Student: The target is a STAS-like domain-containing protein from Streptococcus.

Target sequence: MGTLIVKDIIESTLATTRDKGEKFFPYLKEQVDCYENVYIDFTGIKRIIPSFVNTGIAPLLEYMTREELERKLIYLPNDISSVFLTVISDSFDNTLKAINEGIRTDIEKDNH

Starting minibinder: NKKKKKGKGKDKDKDKELEEIEELEEFLTIITLASLKIHRALINSAENKEIRKLIWKIKNQLNDIFDKLYKELEKARKEIEQ

The predicted pose of the binder on its target:
């Protein structure tokens, strides 16, 4: 059984920045490769925004269909706020649009 | 030579600062969610390939700014909580 506690992995109550998503993703990828279902536990997370999802969860869309991904991932707690689910869904929509348009998210941050 | 305030006064100042940071985090979160919705509307209505590239570039640059701001707020929170 693959259960990932977001707060513990990113060491924050805020699932907000791309670097936190980048920290989370390897744990998620490993569990998805090993288990048919993976639980993502947002207990203790106060805020989530698209940047976290785009780097921490949505990159799995490069490896599987959205339908397959949505069947694999189970979000906890069971009474998770619909805001969290909406942010995740919207981020998946945008990520699929970027993939279909050939847009990379590797734009350089250092632009001397 | 004013005697220092009791610990209760120090705790009240920390609580106020944390509340202000949380308000800024909430405000920033509202902006980031609104930015996503605006981006979706723009990309759904834009047909010109170069315009679409600019829309994606702007989104990525905004995400860089949002990341920096969230990091500054979290740093400030940690400094108060220690």
């Amino acid at each position: 059984m693959g259960t990932l506690i977001v707060k513990d992995i990113i060491e924050s109550t805020l699932a907000t920045t791309r670097d936190k998503g980048e920290k989370f993703f390897p744990y998620l990828k490993e569990q998805v490769d090993c288990y048919e279902n993976v639980y993502i536990d947002f207990t203790g997370i106060k805020r989530i925004i698209p940047s976290f999802v785009n780097t921490g969860i949505a990159p799995l869309l490069e490896y599987m269909t959205r339908e397959e991904l949505e069947r694999k991932l189970i979000y906890l707690p069971n009474d998770i706020s619909s805001v969290f689910l909406t942010v995740i869904s919207d981020s998946f929509d945008n990520t699929l649009k970027a993939i279909n348009e050939g847009i990379r998210t590797d734009i350089e941050k250092d632009n001397h | 030579n004013k005697k220092k305030k009791k610990g209760k006064g120090k705790d009240k100042d920390k609580d106020k600062e944390l509340e202000e940071i949380e308000e800024l985090e909430e405000f920033l979160t509202i902006i980031t969610l609104a930015s996503l919705k605006i981006h979706r509307a723009l990309i759904n209505s834009a047909e010109n390939k170069e315009i679409r590239k600019l829309i994606w570039k702007i989104k990525n640059q905004l995400n860089d700014i949002f990341d920096k701001l969230y990091k500054e707020l979290e740093k400030a929170r940690k400094e108060i909580e220690q």

Tutor: Every structure and binding effect here is a computer prediction, not a measurement.

Student: What does Y70F, in the binder's second helix, do?

Tutor: It comes out ahead in the prediction and becomes the running best. Phe70 rests against the target's Thr16 and Ile49 just as tyrosine did, and binder Glu74 gains contact with target Leu14. This partly nonpolar patch probably has little use for the hydroxyl.

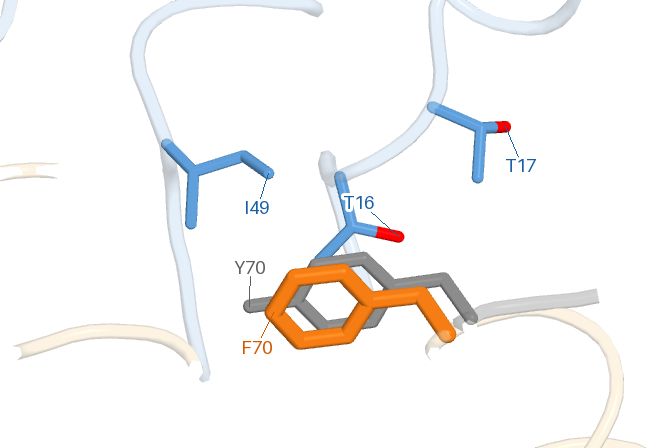
Y70F beside target Thr16, Thr17 and Ile49, with the old side chain gray, the new one orange and target residues blue. The close-ups each come from a single predicted structure, whose polar contacts are dashed; the text follows the consensus of the predictions, so the two can differ.

Student: What about H39Y in the first helix with D64W in the second?

Tutor: That candidate underperforms badly in silico. Tyr39 meets target Asn94 more fully than histidine did, but Trp64 only leans on target Arg18, where aspartate formed a salt bridge. Binder Asp67 also loses its bridge to Arg18. Lost charge pairing may be the cost, though neither substitution is tested alone.

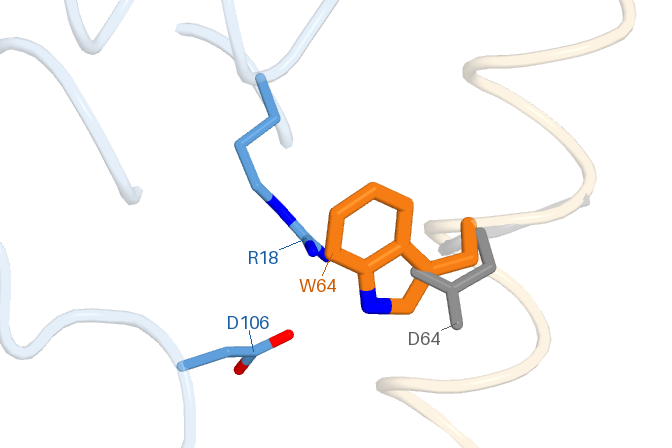
D64W with target Arg18 and Asp106.

Student: And R52Q with N63H, both in the second helix?

Tutor: They are expected to hurt a great deal. Binder Arg52 had a salt bridge to target Glu101, which neutral glutamine cannot replace, while Asn63 only grazed target Arg18 and Ser51. The candidate cannot be placed reliably on the target, so its new contacts are unknown.

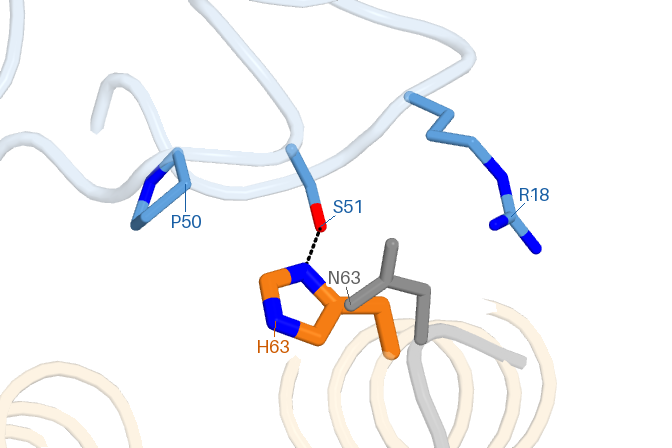
N63H near target Arg18, Pro50 and Ser51.

Student: How does F66L, on the same helix, fare?

Tutor: It falls behind in the prediction. Neither side chain touches the target consistently, and binder Thr32 even gains contact with target Pro50, so the contacts don't explain it. Perhaps the larger ring supports the binder's own fold.

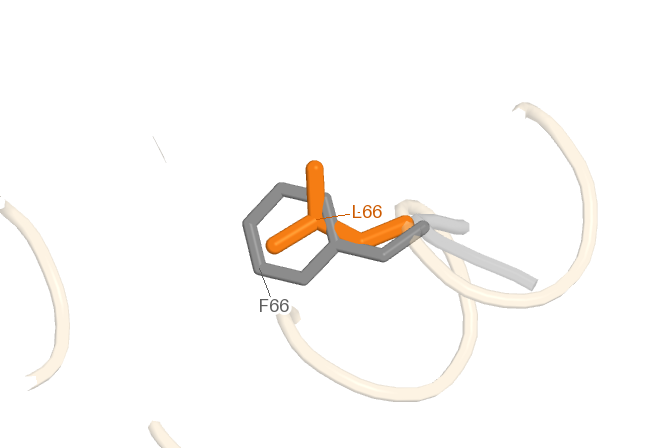
F66L, with no target residue close enough to draw.

Student: Suppose we combine E26R in the first helix with F70W?

Tutor: The pair is computed to be unfavorable. Trp70 reaches beyond target Thr16 and Ile49 to Leu14, Thr17 and Arg47. However, Arg26 puts a positive charge beside that arginine, where glutamate used to lie, and binder Glu22 and Glu25 lose their contacts with it. Repulsion could outweigh the extra packing, or tryptophan could be too bulky.

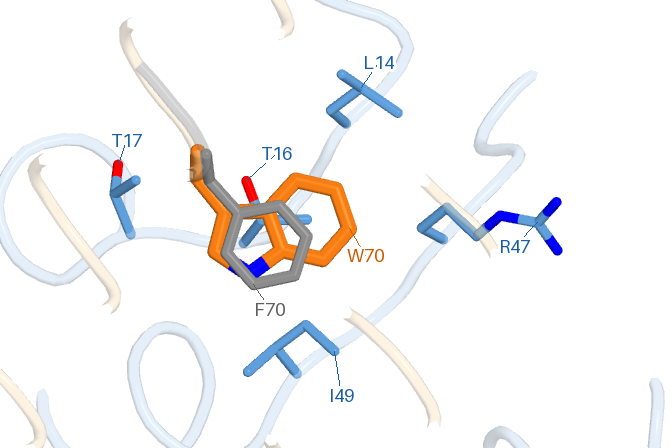
F70W among target Leu14, Thr16, Thr17, Arg47 and Ile49.

Student: What happens with K37T, in the first helix, and F70Q?

Tutor: This candidate lands far behind in the prediction, with no dependable binding arrangement. Binder Lys37 only brushed target Asp90, whereas Phe70 covered target Thr16 and Ile49. Polar glutamine plausibly suits that patch poorly, but K37T may contribute.

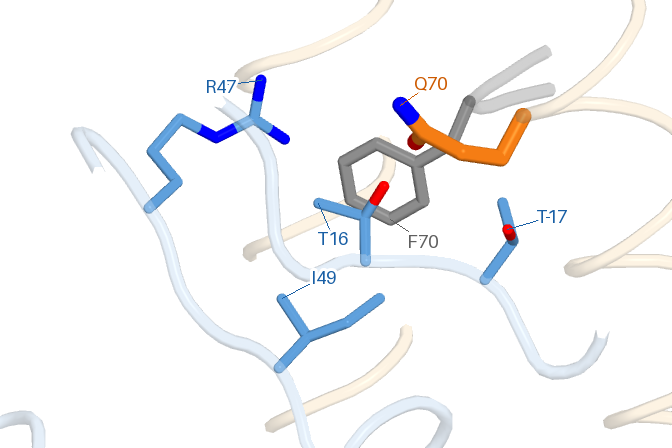
F70Q with target Thr16, Thr17, Arg47 and Ile49.

Student: And K53N with D67N, in the second helix?

Tutor: Together they are computed to be strongly unfavorable, and the binder's placement becomes uncertain. Its Lys53 had no consistent partner, but Asp67 lay against target Thr17 and Arg18, with a hydrogen bond to the arginine's backbone and a salt bridge to its side chain. Asparagine keeps the shape without the charge, making it the likelier culprit.

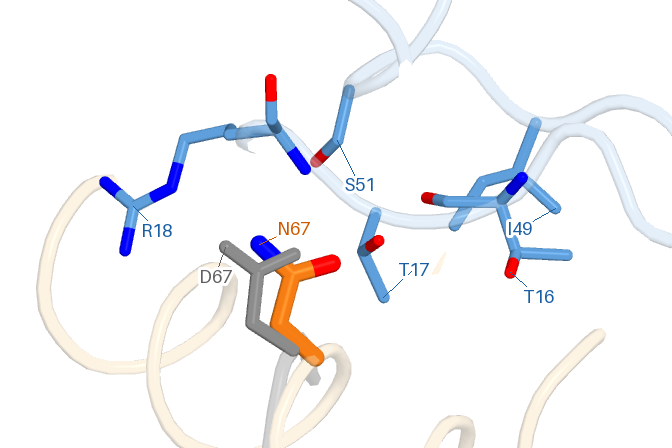
D67N, overlaid on the earlier design's pose, with target Thr17, Arg18 and Ser51.

Student: What comes of R52K plus D64L?

Tutor: They underperform by a wide margin in silico. Lys52 preserves the salt bridge to target Glu101, but Leu64 hardly reaches target Arg18. As in the D64W candidate, binder Asp67 loses its bridge to Arg18, and binder Trp56 its hydrogen bond to Glu101. The repetition suggests that Asp64 matters, without clearing R52K.

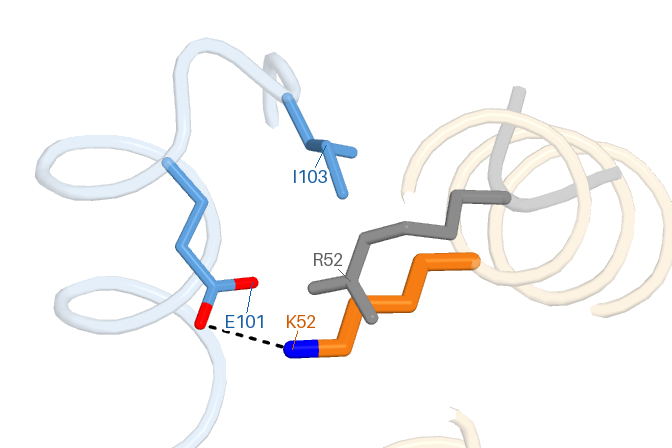
R52K beside target Glu101 and Ile103.

Student: How about W56Y with D67E, also in the second helix?

Tutor: The prediction puts them well behind. Tyr56 keeps tryptophan's contacts with target Lys97, Ala98 and Ile103 but loses the hydrogen bond to Glu101. Glu67 retains aspartate's interactions with target Thr17 and Arg18, yet its longer side chain brings negative charge near target Asp19. Either could be costly.

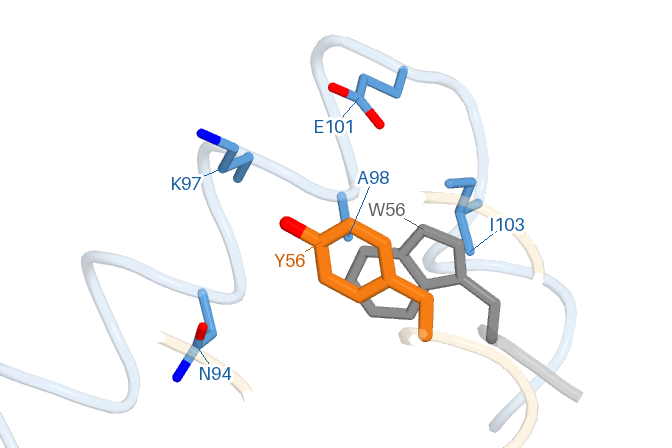
W56Y with target Asn94, Lys97, Ala98, Glu101 and Ile103.

Student: What if D67E is paired with K53R instead?

Tutor: That is also expected to hurt severely, and no trustworthy complex emerges. Binder Lys53 had no regular target contact, so suspicion falls on replacing Asp67, the partner of target Arg18. Its length may matter as well as its charge, although D67E never appears alone.

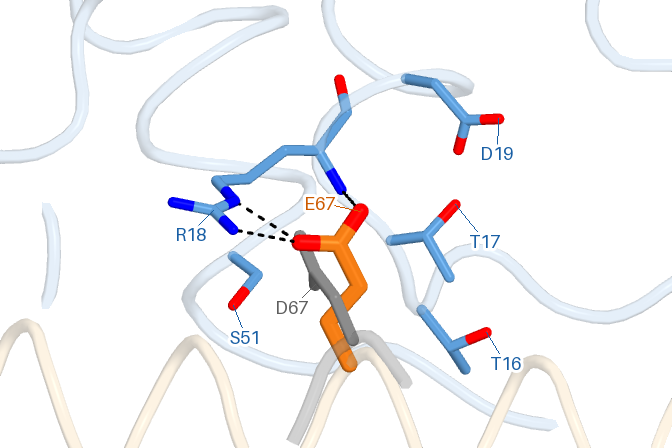
D67E near target Thr17, Arg18 and Asp19.

Student: What do L33Y and R40E do in the first helix?

Tutor: They outperform the running best in silico, and both are carried forward. Leu33 touched target Val87; Tyr33 adds contact with Thr86 and a hydrogen bond to Asp90. Glu40 gives up arginine's salt bridges to target Asp90 and Asp93 and scarcely touches them. I would infer that tyrosine's ring and hydroxyl more than repay that loss, but the effects are not separated.

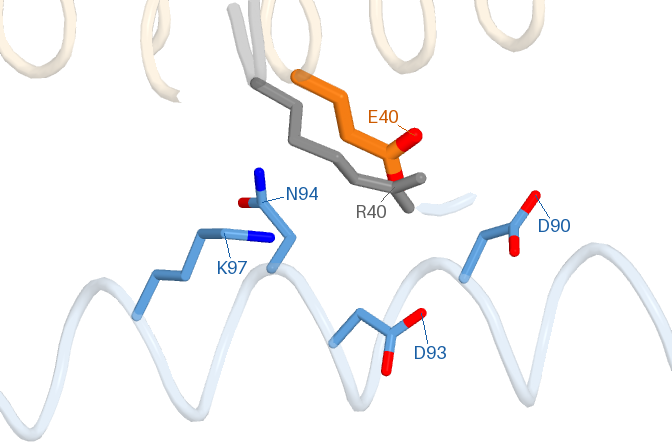
R40E with target Asp90, Asp93, Asn94 and Lys97.

Student: And T32V, next door?

Tutor: It is computed to be unfavorable. Threonine sat against target Ile49, whereas valine contacts Pro50, and binder Leu36 loses touch with target Asp90. The two side chains are similar in size, so a subtle shift in how the helix sits may be responsible.

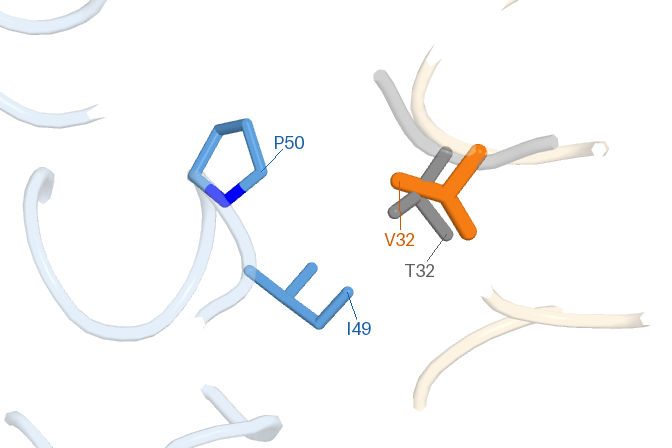
T32V beside target Ile49 and Pro50.

Student: What does W56R do by itself?

Tutor: It drops far behind in the prediction. Arg56 forms a salt bridge with target Glu101, but forfeits tryptophan's packing against Asn94, Lys97 and Ala98. This stretch of target helix seems to reward a broad ring more than another charge pair.

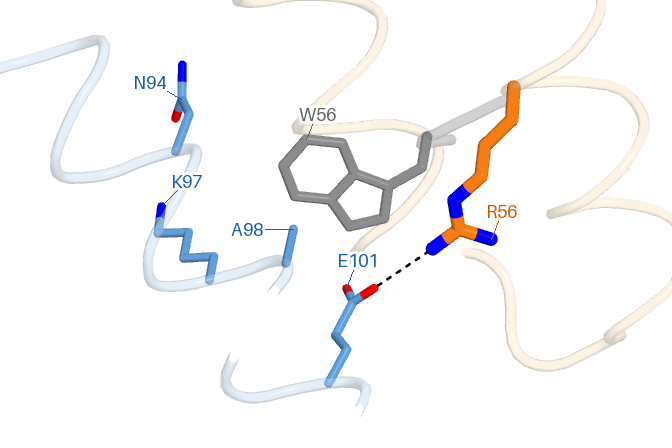
W56R with target Asn94, Lys97, Ala98 and Glu101.

Student: How does E74Q, late in the second helix, turn out?

Tutor: It is expected to hurt considerably, leaving the binding mode unresolved. Binder Glu74 formed a salt bridge with target Lys20. Glutamine is nearly the same size but neutral, so the charge is probably what counts.

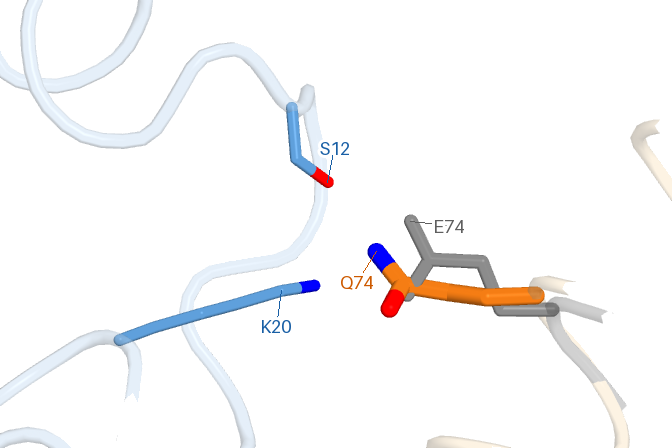
E74Q, superimposed on the earlier design's pose, with target Ser12 and Lys20.

Student: And Y33N together with E74L?

Tutor: This candidate underperforms heavily in silico and cannot be positioned with any certainty. Asn33 lacks the ring that met target Thr86 and Val87 and carried a hydroxyl to Asp90. Leu74, like glutamine, has no charge to offer target Lys20. Both losses may contribute.

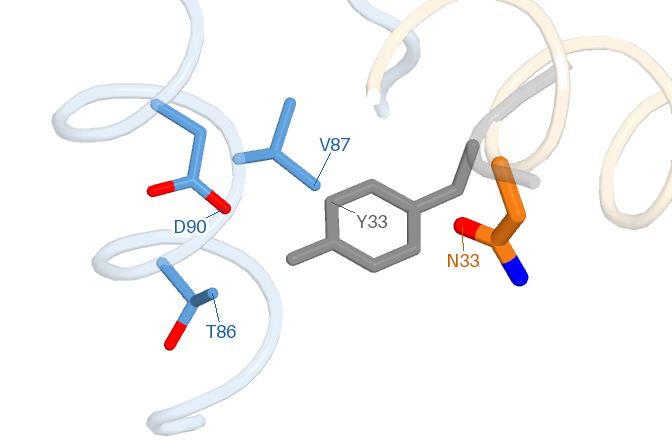
Y33N, placed on the earlier design's pose, with target Thr86, Val87 and Asp90.

Student: What about E22R in the first helix and K49R in the second?

Tutor: The combination is computed to be highly unfavorable, with no reliable fit to inspect. Binder Lys49 made no lasting target contact, but Glu22 paired with target Lys46. An arginine facing Lys46 and Arg47 presumably turns attraction into repulsion, though K49R cannot be excluded.

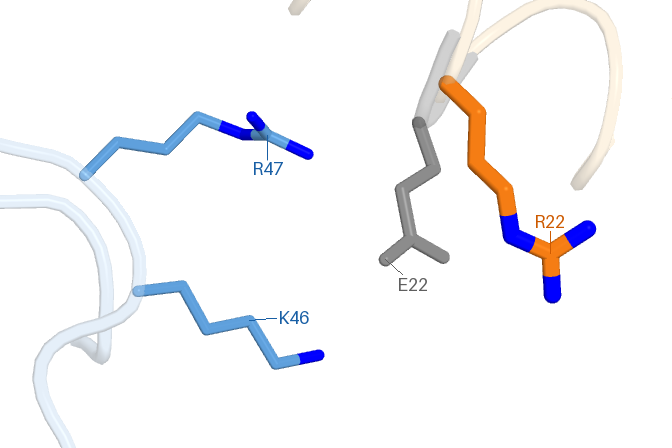
E22R, laid over the earlier design's pose, with target Lys46 and Arg47.

Student: What is the result of L36E, midway along the first helix?

Tutor: It comes out a long way behind in the prediction, and the complex is too uncertain to read. Binder Leu36 nestled among target Pro50, Asp90 and Asn94. Glutamate would likely bury a charge there, next to an aspartate that repels it.

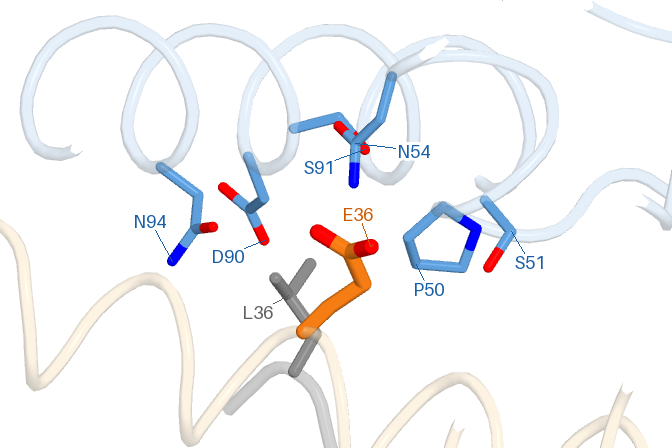
L36E, shown on the earlier design's pose, among target Pro50, Asp90 and Asn94.

Student: And E25L, earlier in that helix?

Tutor: It is expected to help, and joins the running best. Glutamate only skimmed target Leu14 and Arg47, while leucine settles against both, probably favoring Leu14 and the arginine's nonpolar stem. Binder Glu22 switches its salt bridge from target Lys46 to Arg47. Binder Tyr33 trades its hydrogen bond with target Asp90 for one to the Ile48 backbone, and gains contact with Pro50.

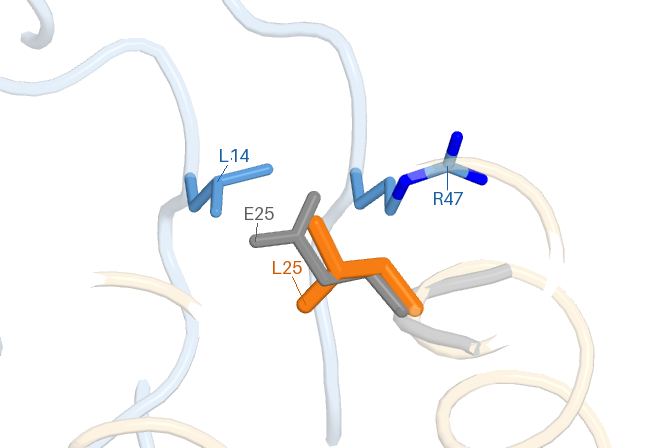
E25L beside target Leu14 and Arg47.

Student: Which design is best overall?

Tutor: The one carrying Y70F, L33Y, R40E and E25L. It comes out far ahead of the start in the prediction, with a confidently modelled interface.

Final sequence: NKKKKKGKGKDKDKDKELEEIEELLEFLTIITYASLKIHEALINSAENKEIRKLIWKIKNQLNDIFDKLFKELEKARKEIEQ

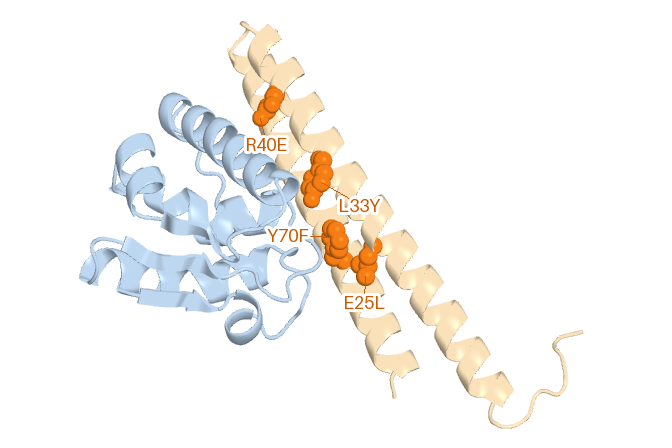
The final complex, with the target pale blue, the binder pale orange and side chains that differ from the start as orange spheres.

Student: So what does this target want from a binder?

Tutor: The predictions favor nonpolar and aromatic side chains at the packing sites. On the binder's first helix, that means Leu25 against target Leu14 and Arg47, Leu36 against Pro50, Asp90 and Asn94, and Tyr33, in the company of Glu40, against Pro50, Val83 and Val87. Threonine is preferred to valine at binder position 32. On the second helix, they favor Trp56 against target Asn94, Lys97 and Ala98, and Phe70 against Thr16 and Ile49, with Phe66 retained despite its lack of steady target contact.

They also favor binder acids facing the target's positive charges: Glu22 by Lys46 and Arg47, Asp64 and Asp67 by Arg18, and Glu74 by Lys20. Binder Arg52 pairs with target Glu101. Of these, only Glu74 is tested alone, so the others are less certain.

The predictions argue against neutralizing those acids, lengthening Asp67, placing positive charge near target Lys46 and Arg47, or replacing binder Leu36 or Trp56 with a charged residue. A new salt bridge or a wider contact does not by itself improve predicted binding, so weigh what each substitution gives up.